# Designing an antibody Fv against an actinomycete DUF6457 protein

This site asks a binder to handle several kinds of chemistry at close quarters. Its helices display acidic side chains beside arginines and a histidine, while proline, leucine and tyrosine offer small nonpolar patches nearby. The problem is deciding where to pair a charge and where to cover a surface.

The target is a DUF6457 domain-containing protein from Actinomycetes, possibly a single domain of it: MSTYPPGLDRWADELAPALGLSQADVPTEVLLDVTRDVAHAVLRPAGPITTYLIGLAVANGMSVEDAAARVHELVKAKEAG

The starting antibody Fv is: VH: EVQLQQSGPELVKPGASVKMSCKASGYTFTFDDMHWVKQKPGQGLEWIGYIDPKKGKTKYNEKFKGKATLTSDKSSSTAYMELSSLTSEDSAVYYCARDDPLDYWGQGTLVTVSA VL: DIVMTQSPATLSVTPGDRVSLSCRASQSIMNYLHWYRQKSHESPRLLIKYASTLESGIPSRFSGSGSGSDFTLSINSVEPEDVGVYYCQNSYTSISTFGSGTKLEIK

Folding the sequences together gives this model.
Amino acid sequence: MSTYPPGLDRWADELAPALGLSQADVPTEVLLDVTRDVAHAVLRPAGPITTYLIGLAVANGMSVEDAAARVHELVKAKEAG
Amino acid sequence: EVQLQQSGPELVKPGASVKMSCKASGYTFTFDDMHWVKQKPGQGLEWIGYIDPKKGKTKYNEKFKGKATLTSDKSSSTAYMELSSLTSEDSAVYYCARDDPLDYWGQGTLVTVSA
Amino acid sequence: DIVMTQSPATLSVTPGDRVSLSCRASQSIMNYLHWYRQKSHESPRLLIKYASTLESGIPSRFSGSGSGSDFTLSINSVEPEDVGVYYCQNSYTSISTFGSGTKLEIK
């Protein structure tokens, strides 16, 4: 039961060590969900920008779940306005 | 192999409604938005809107708000479009297509509105 | 809405000709521009995605160029099977729009 293409996990496994990261446990489904919401509500190129900023927030101690929730809240505000 | 199989042609009277389907196979239905496109005979492509089958969210071309209603059923991997208050202007072929970009298209559903 | 303007409306060519089809957007759409060909009595088929990336299975005689608001589809040696109508499509925002199409004919 795959919720996203399995090739994304293989790509993450290749990319992480190339960036000097020892853990490749990427929250792929969460990031894809957030990217899709942002593309719908803002602009398609806003997806990569959002995932980058989420990465910075997580690196500074925020959980990915909290970061994603904050993005979804902003998306909801955009859709309502 | 990705396939989008659309329901058969419809001959309908003005003022009625019609609901057509687009059954997806060969990929996970909830991964991608499903778009709908109108093409009147001998004319170009006109974007109607999309549905996100994961969340049920929709977006419509302003021209089709109130005319088209997009729904989907995850359990059957099927997207639906209902057209209401039909007029002769609604006579067209209607396509479903998988987003990003529109890489797979259904075969089209012909709707003919005739008194 | 972003208006996509295609030119020419009709292009009549001889097999072997090199042709270029133009698509212009009413504002910058970066590279969120896709090209489709629709043969008579068929569904549209994706040819080029993101302005310049050839879709798998599409012959290498097709290419795309441009970015921002000015885009070109090129066929470097037209074949009889290339007859059809070519559409550009913007996917920059959640509202998608198609150009009016360029009909490619063989003389």
């Amino acid at each position: 039961m795959s919720t996203y293409p399995p090739g994304l996990d293989r790509w993450a496994d290749e990319l992480a060590p190339a960036l000097g990261l020892s853990q490749a446990d990427v929250p792929t489904e969460v990031l894809l969900d957030v990217t899709r919401d942002v593309a719908h509500a803002v602009l398609r190129p806003a997806g990569p920008i959002t995932t980058y900023l989420i990465g910075l927030a997580v690196a500074n101690g925020m959980s990915v779940e909290d970061a994603a929730a904050r993005v979804h809240e902003l998306v909801k505000a955009k859709e309502a306005g | 192999e990705v396939q989008l199989q659309q329901s058969g042609p419809e001959l309908v009277k003005p003022g009625a409604s019609v609901k057509m389907s687009c059954k997806a196979s060969g990929y996970t239905f909830t991964f991608d938005d499903m778009h709908w496109v109108k093409q009147k005979p001998g004319q170009g492509l006109e974007w109607i809107g999309y549905i996100d089958p994961k969340k049920g969210k929709t977006k419509y071309n302003e021209k089709f708000k109130g005319k088209a209603t997009l729904t989907s059923d995850k359990s059957s991997s099927t997207a639906y479009m209902e057209l209401s208050s039909l007029t002769s202007e609604d006579s067209a072929v209607y396509y479903c297509a998988r987003d990003d970009p529109l890489d797979y298209w259904g075969q089209g559903t012909l709707v003919t509105v005739s008194a | 809405d972003i208006v996509m303007t295609q030119s020419p409306a009709t292009l009549s060519v001889t097999p072997g000709d090199r042709v270029s089809l133009s698509c212009r957007a009413s504002q910058s759409i970066m590279n969120y521009l896709h090209w489709y060909r629709q043969k008579s009595h068929e569904s549209p088929r994706l040819l080029i995605k993101y302005a310049s990336t050839l879709e798998s299975g599409i012959p290498s005689r097709f290419s795309g160029s441009g970015s921002g608001s000015d885009f070109t589809l090129s066929i470097n040696s037209v074949e009889p099977e290339d007859v059809g109508v070519y559409y550009c499509q913007n996917s920059y925002t959640s509202i998608s729009t198609f150009g009016s199409g360029t009909k490619l004919e063989i003389k």

All structures are models, and each substitution's effect on binding is computed rather than measured. Numbering runs sequentially along each chain. Each step modifies the baseline, meaning the best design so far.

## Around target R44 and H40

Step 1, VL Y92→P, is expected to reduce affinity. In CDR-L3, the tyrosine rests against target L43 and P45 and makes a backbone hydrogen bond with target R44. Proline lacks both the aromatic ring and an amide hydrogen, so either loss could matter, but the variant cannot be docked reliably enough to tell.

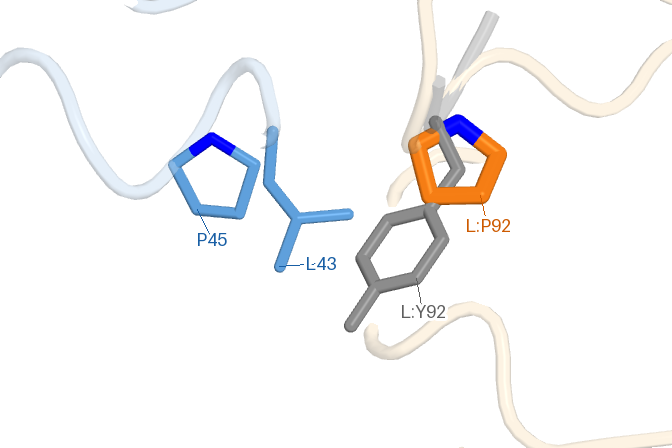
VL Y92→P beside target L43 and P45, with the old side chain gray, the new one orange and target residues blue. Dashes in these pictures mark polar contacts in a single prediction; the discussion ignores those that don't recur across predictions.

Step 2 combines VH T28→Y + VH D99→Y + VL Y32→M + VL Y92→E and is expected to reduce affinity sharply. No dependable binding mode emerges. The set removes the VH D99 salt bridge to target R44 and both VL rings around target P45, plausibly stripping too much from one patch.

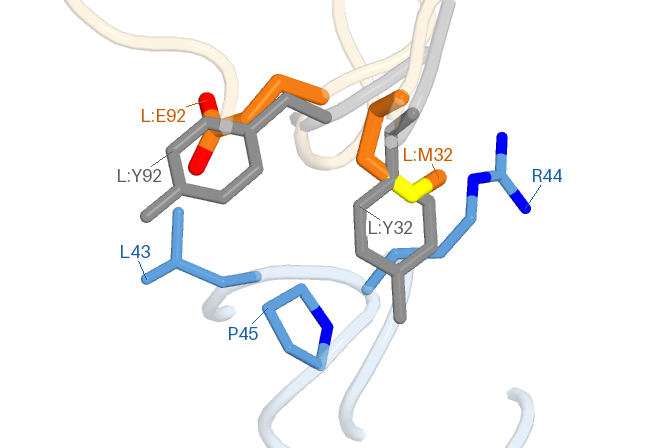
VL Y92→E + VL Y32→M near target L43, R44 and P45, with the variant overlaid on the earlier design's pose.

With VH D99→E in step 3, predicted affinity holds steady. The longer acid in CDR-H3 still pairs with target R44, so the extra methylene seems tolerated. The baseline keeps aspartate.

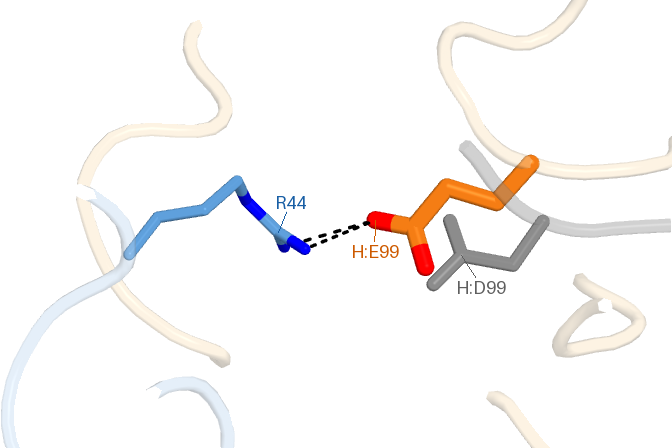
VH D99→E beside target R44.

Step 4, VH Y50→W, is expected to enhance affinity. Both CDR-H2 rings lie against target H40, but the broader indole may cover the histidine better. VH D100 also gains a salt bridge to target R44. The tryptophan is carried forward.

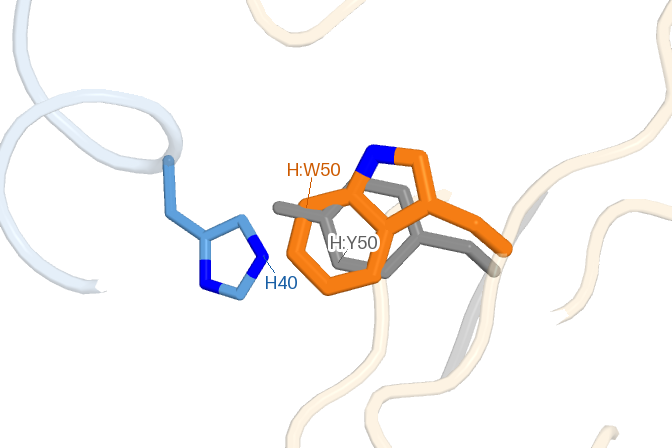
VH Y50→W beside target H40.

In step 5, VH D32→P + W50→Y + D100→P + P101→S lowers predicted affinity. It undoes the tryptophan, and both CDR-H3 salt bridges to target R44 disappear, although VH P100 still touches that arginine. New contacts from VH T28 and F31 evidently do not compensate. The step is discarded.

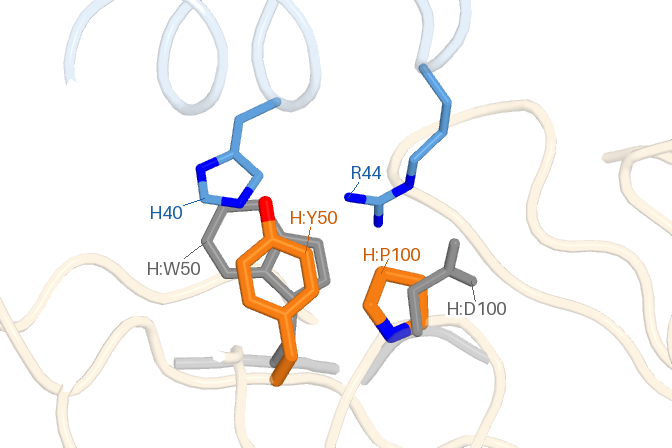
VH W50→Y + D100→P near target H40 and R44.

## The target's N-terminal loop and charged helical face

VH T28→I, in step 6, is expected to enhance affinity. The CDR-H1 threonine has no stable contact, whereas isoleucine settles against target T3, Y4 and P5, probably because a larger nonpolar group suits those rings. VH F31 trades target T3 for target L32. Isoleucine joins the baseline.

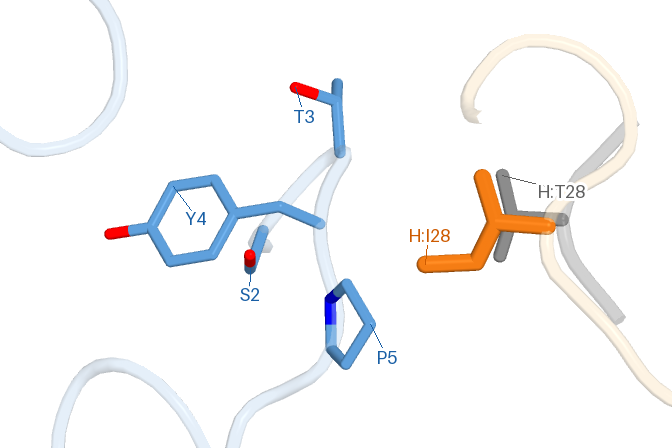
VH T28→I beside target S2, T3, Y4 and P5.

Step 7 tests VH K54→Y, and expected affinity falls. The CDR-H2 lysine forms a salt bridge with target E29, while tyrosine only grazes target E29, D33 and R36. This acidic edge appears to prefer a positive charge, and lysine stays.

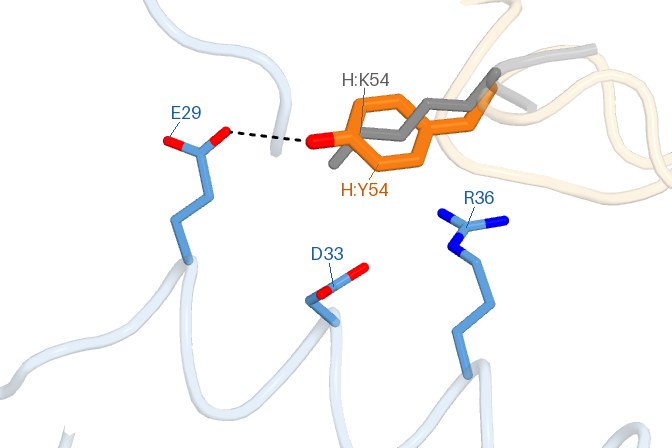
VH K54→Y near target E29, D33 and R36.

Step 8, VH D32→L, is expected to leave affinity about the same. The aspartate only brushes target R36, and the leucine hydrogen-bonds to it through the backbone, which suggests that this side chain matters little. The baseline is unchanged.

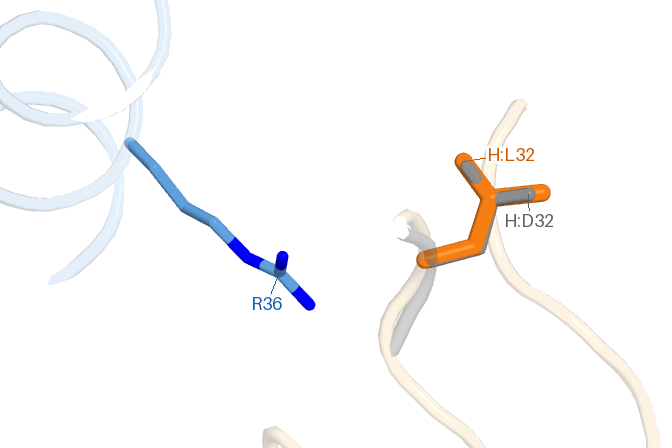
VH D32→L beside target R36.

Step 9 makes VH F31→L + D32→I + K55→V, with a predicted loss of affinity. Leucine keeps contact with target P5 and the backbone bond to target R36, but no longer reaches target Y4 or L32. Valine gives up the salt bridge to target D33, which VH K54 takes over. The cost cannot be assigned to one substitution, and none is kept.

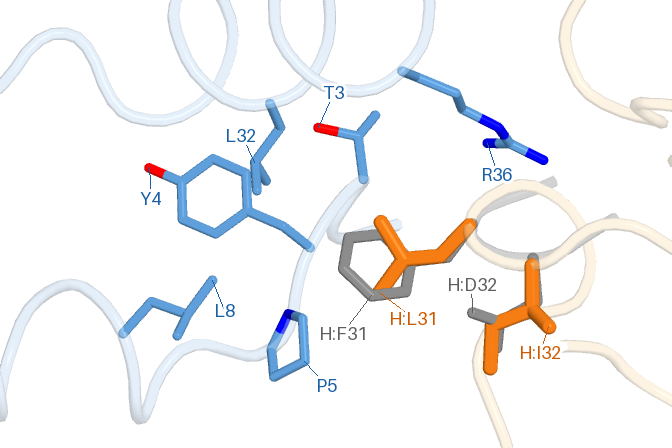
VH F31→L + D32→I near target T3, Y4, P5, L8, L32 and R36.

Step 10, VH D52→W + VH L102→F + VL S96→A, is expected to enhance affinity. The CDR-H2 aspartate pairs with target R36 and touches target H40; tryptophan instead spreads over target D33, R36 and H40. VH D32 picks up a salt bridge to the arginine, while VH T30 and K55 lose polar contacts. An indole suits the flat faces of arginine and histidine, but the other two substitutions could help indirectly despite making no lasting target contact. All three are adopted.

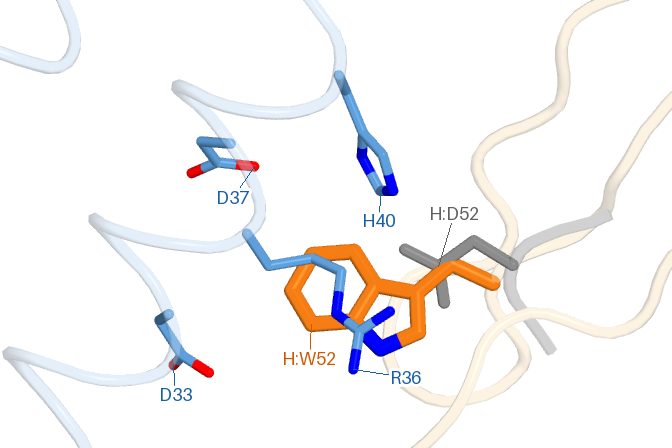
VH D52→W beside target D33, R36, D37 and H40.

In step 11, VH F31→A + D32→L + T58→S + P101→T raises predicted affinity. Alanine retains the backbone bond to target R36 but gives up the ring's contacts with target Y4, P5 and L32. Leucine drops the salt bridge to R36, and VH positions 58 and 101 make no steady target contact. The contacts do not explain the gain, but all four substitutions enter the baseline.

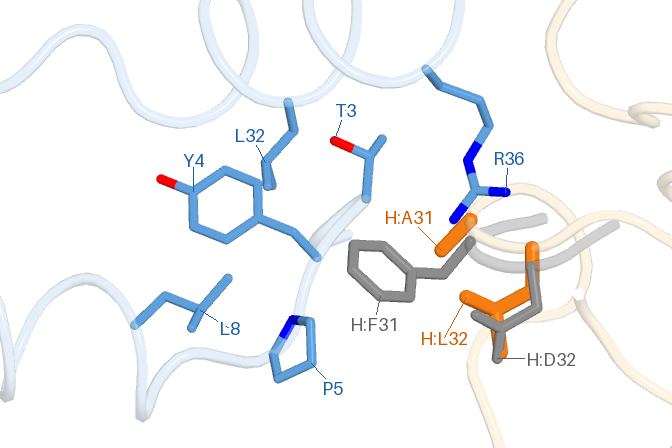
VH F31→A + D32→L near target T3, Y4, P5, L8, L32 and R36.

## The VL tyrosines and the acidic edge

VL Y92→F in step 12 is expected to preserve affinity. Phenylalanine keeps the contacts with target L43 and P45 and the backbone bond with target R44, so the hydroxyl looks dispensable. The baseline retains tyrosine.

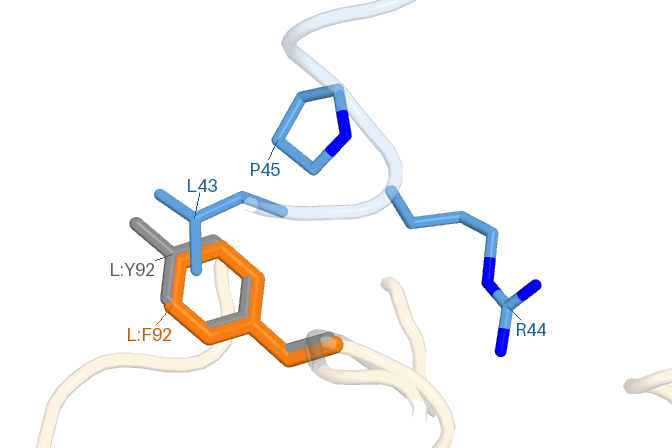
VL Y92→F beside target L43, R44 and P45.

Step 13, VH K55→R, also makes little difference to predicted affinity. By now the lysine only skims target D33 and D37. Arginine forms a salt bridge with D37, perhaps too exposed to water to add much, and is not adopted.

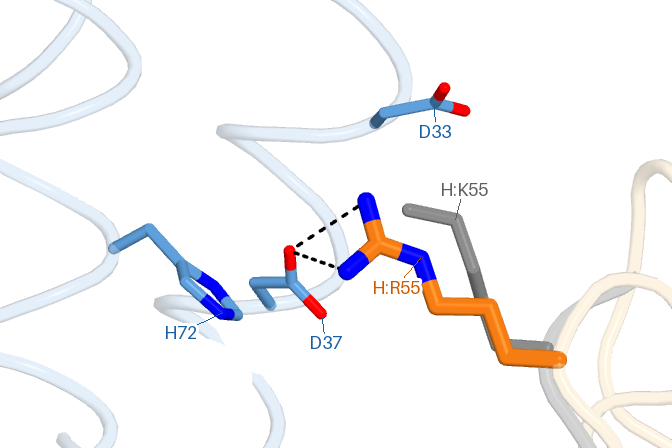
VH K55→R shown with target D33, D37 and H72.

Step 14, VL Y32→S, is expected to reduce affinity. The CDR-L1 tyrosine lies against target R44 and P45, whereas serine scarcely reaches P45. The salt bridge to R44 passes from VH D100 to VH D33, and VH K59 loses its bond to the target H40 backbone. The ring may help position the arginine, and it stays.

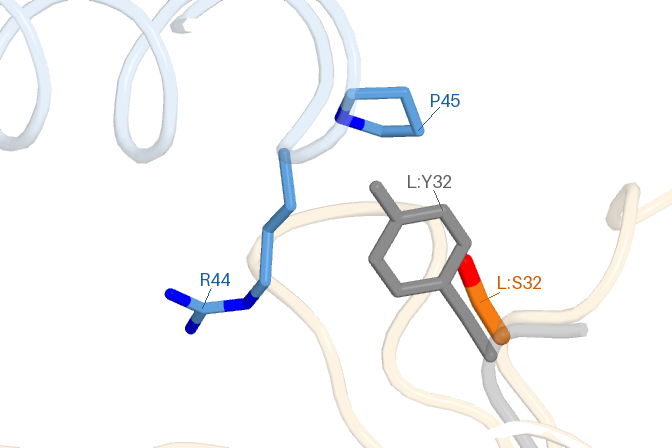
VL Y32→S beside target R44 and P45.

## Target R36 and the surrounding patches

Step 15 combines VH I28→L + VH D33→E + VL Y32→F, and expected affinity drops steeply. Leucine loses target P5, while phenylalanine keeps the tyrosine's contacts. Glutamate retains the polar bonds to target R36 and H40 but no longer fits closely against them, and it pairs with target R44 as VH D100 lets go. The longer acid may disturb the central network, though its effect is not isolated. The baseline stands.

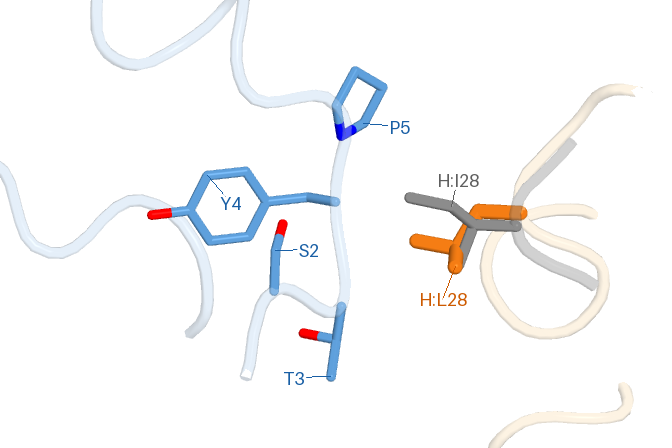
VH I28→L beside target S2, T3, Y4 and P5.

Step 16, VH A31→F + W50→Y + W52→D, is expected to reduce affinity. These starting residues restore the phenylalanine's contacts and the position 52 salt bridge to target R36. However, the indole's broad coverage of target D33, R36, D37 and H40 goes, and VH D33 sits less snugly. This fits a preference for the tryptophans, which are retained.

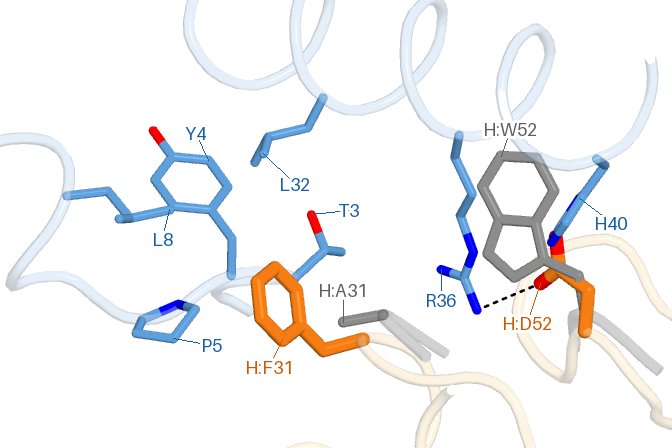
VH A31→F + W52→D near target T3, Y4, P5, L8, L32, R36 and H40.

For step 17, VH D99→Y, the prediction is weaker binding. In this baseline the aspartate pairs with target R36, which tyrosine hardly contacts. VH D100 gains a salt bridge to R36, but VH A31 loses its backbone bond there. Together with step 3, this suggests that VH position 99 needs an acid, and aspartate remains.

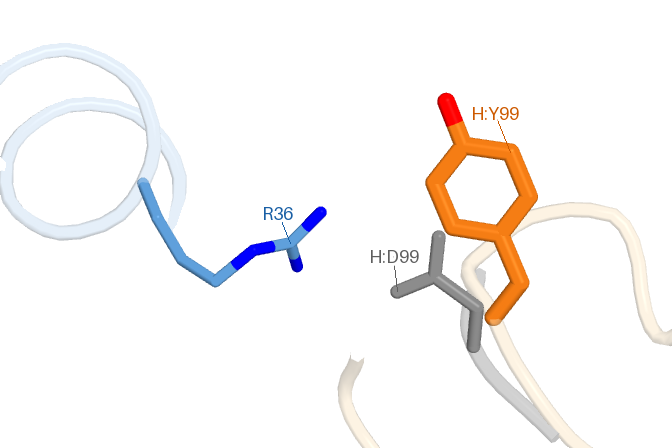
VH D99→Y beside target R36.

Step 18, VH D33→N + VH K54→T + VL Y92→W, is expected to reduce affinity greatly, and the model finds no trustworthy placement. The set removes the charges facing target R36, E29 and D33 and enlarges the ring beside target L43 and P45. Any of these could contribute, and none is kept.

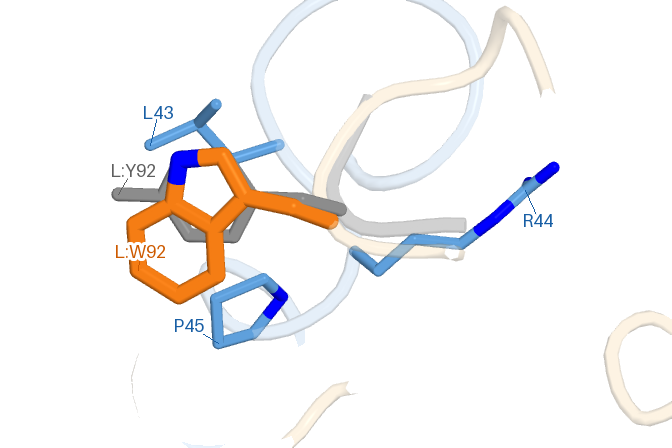
VL Y92→W near target L43, R44 and P45.

## What the target wants

The best design is the one from step 11. It carries VH T28→I + F31→A + D32→L + Y50→W + D52→W + T58→S + P101→T + L102→F, plus VL S96→A. Its interface is modelled with confidence, and it is expected to bind far better than the start.

Its sequence is: VH: EVQLQQSGPELVKPGASVKMSCKASGYIFTALDMHWVKQKPGQGLEWIGWIWPKKGKSKYNEKFKGKATLTSDKSSSTAYMELSSLTSEDSAVYYCARDDTFDYWGQGTLVTVSA VL: DIVMTQSPATLSVTPGDRVSLSCRASQSIMNYLHWYRQKSHESPRLLIKYASTLESGIPSRFSGSGSGSDFTLSINSVEPEDVGVYYCQNSYTSIATFGSGTKLEIK

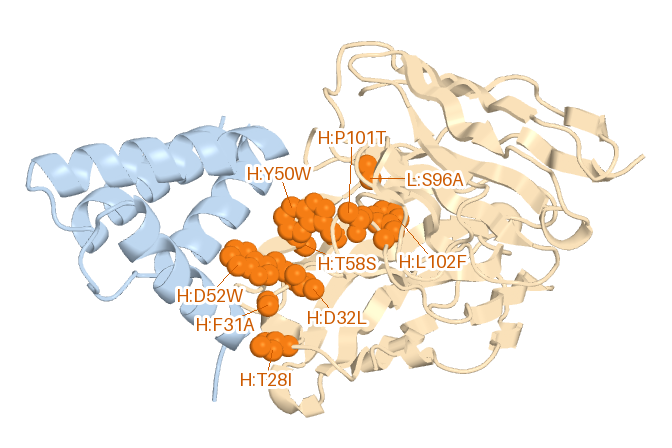
The final complex, with the target pale blue, the binder pale orange and side chains that differ from the start as orange spheres.

The predictions favor broad aromatic cover over target H40 and R36, supplied by VH W50 and W52, although only W50 is shown to help by itself. Acids surround it: VH D33 and D99 pair with target R36, and VH D100 with target R44. VH K54 meets target E29 and D33, while VH K57, never varied, meets target D37 and E79.

At the flanks, the models favor isoleucine at VH 28 against the target's N-terminal loop, and aromatic rings at VL 32 and 92 around target L43, R44 and P45. Phenylalanine serves as well as tyrosine at VL 92. VH 31 can be small, and VH 32 need not be charged.

The predictions argue against proline at VL 92, serine at VL 32, and tyrosine in place of the charges at VH 54 or 99. Altering VH D33 also looks risky, though both such substitutions come bundled with others. An added salt bridge alone does not ensure a predicted gain.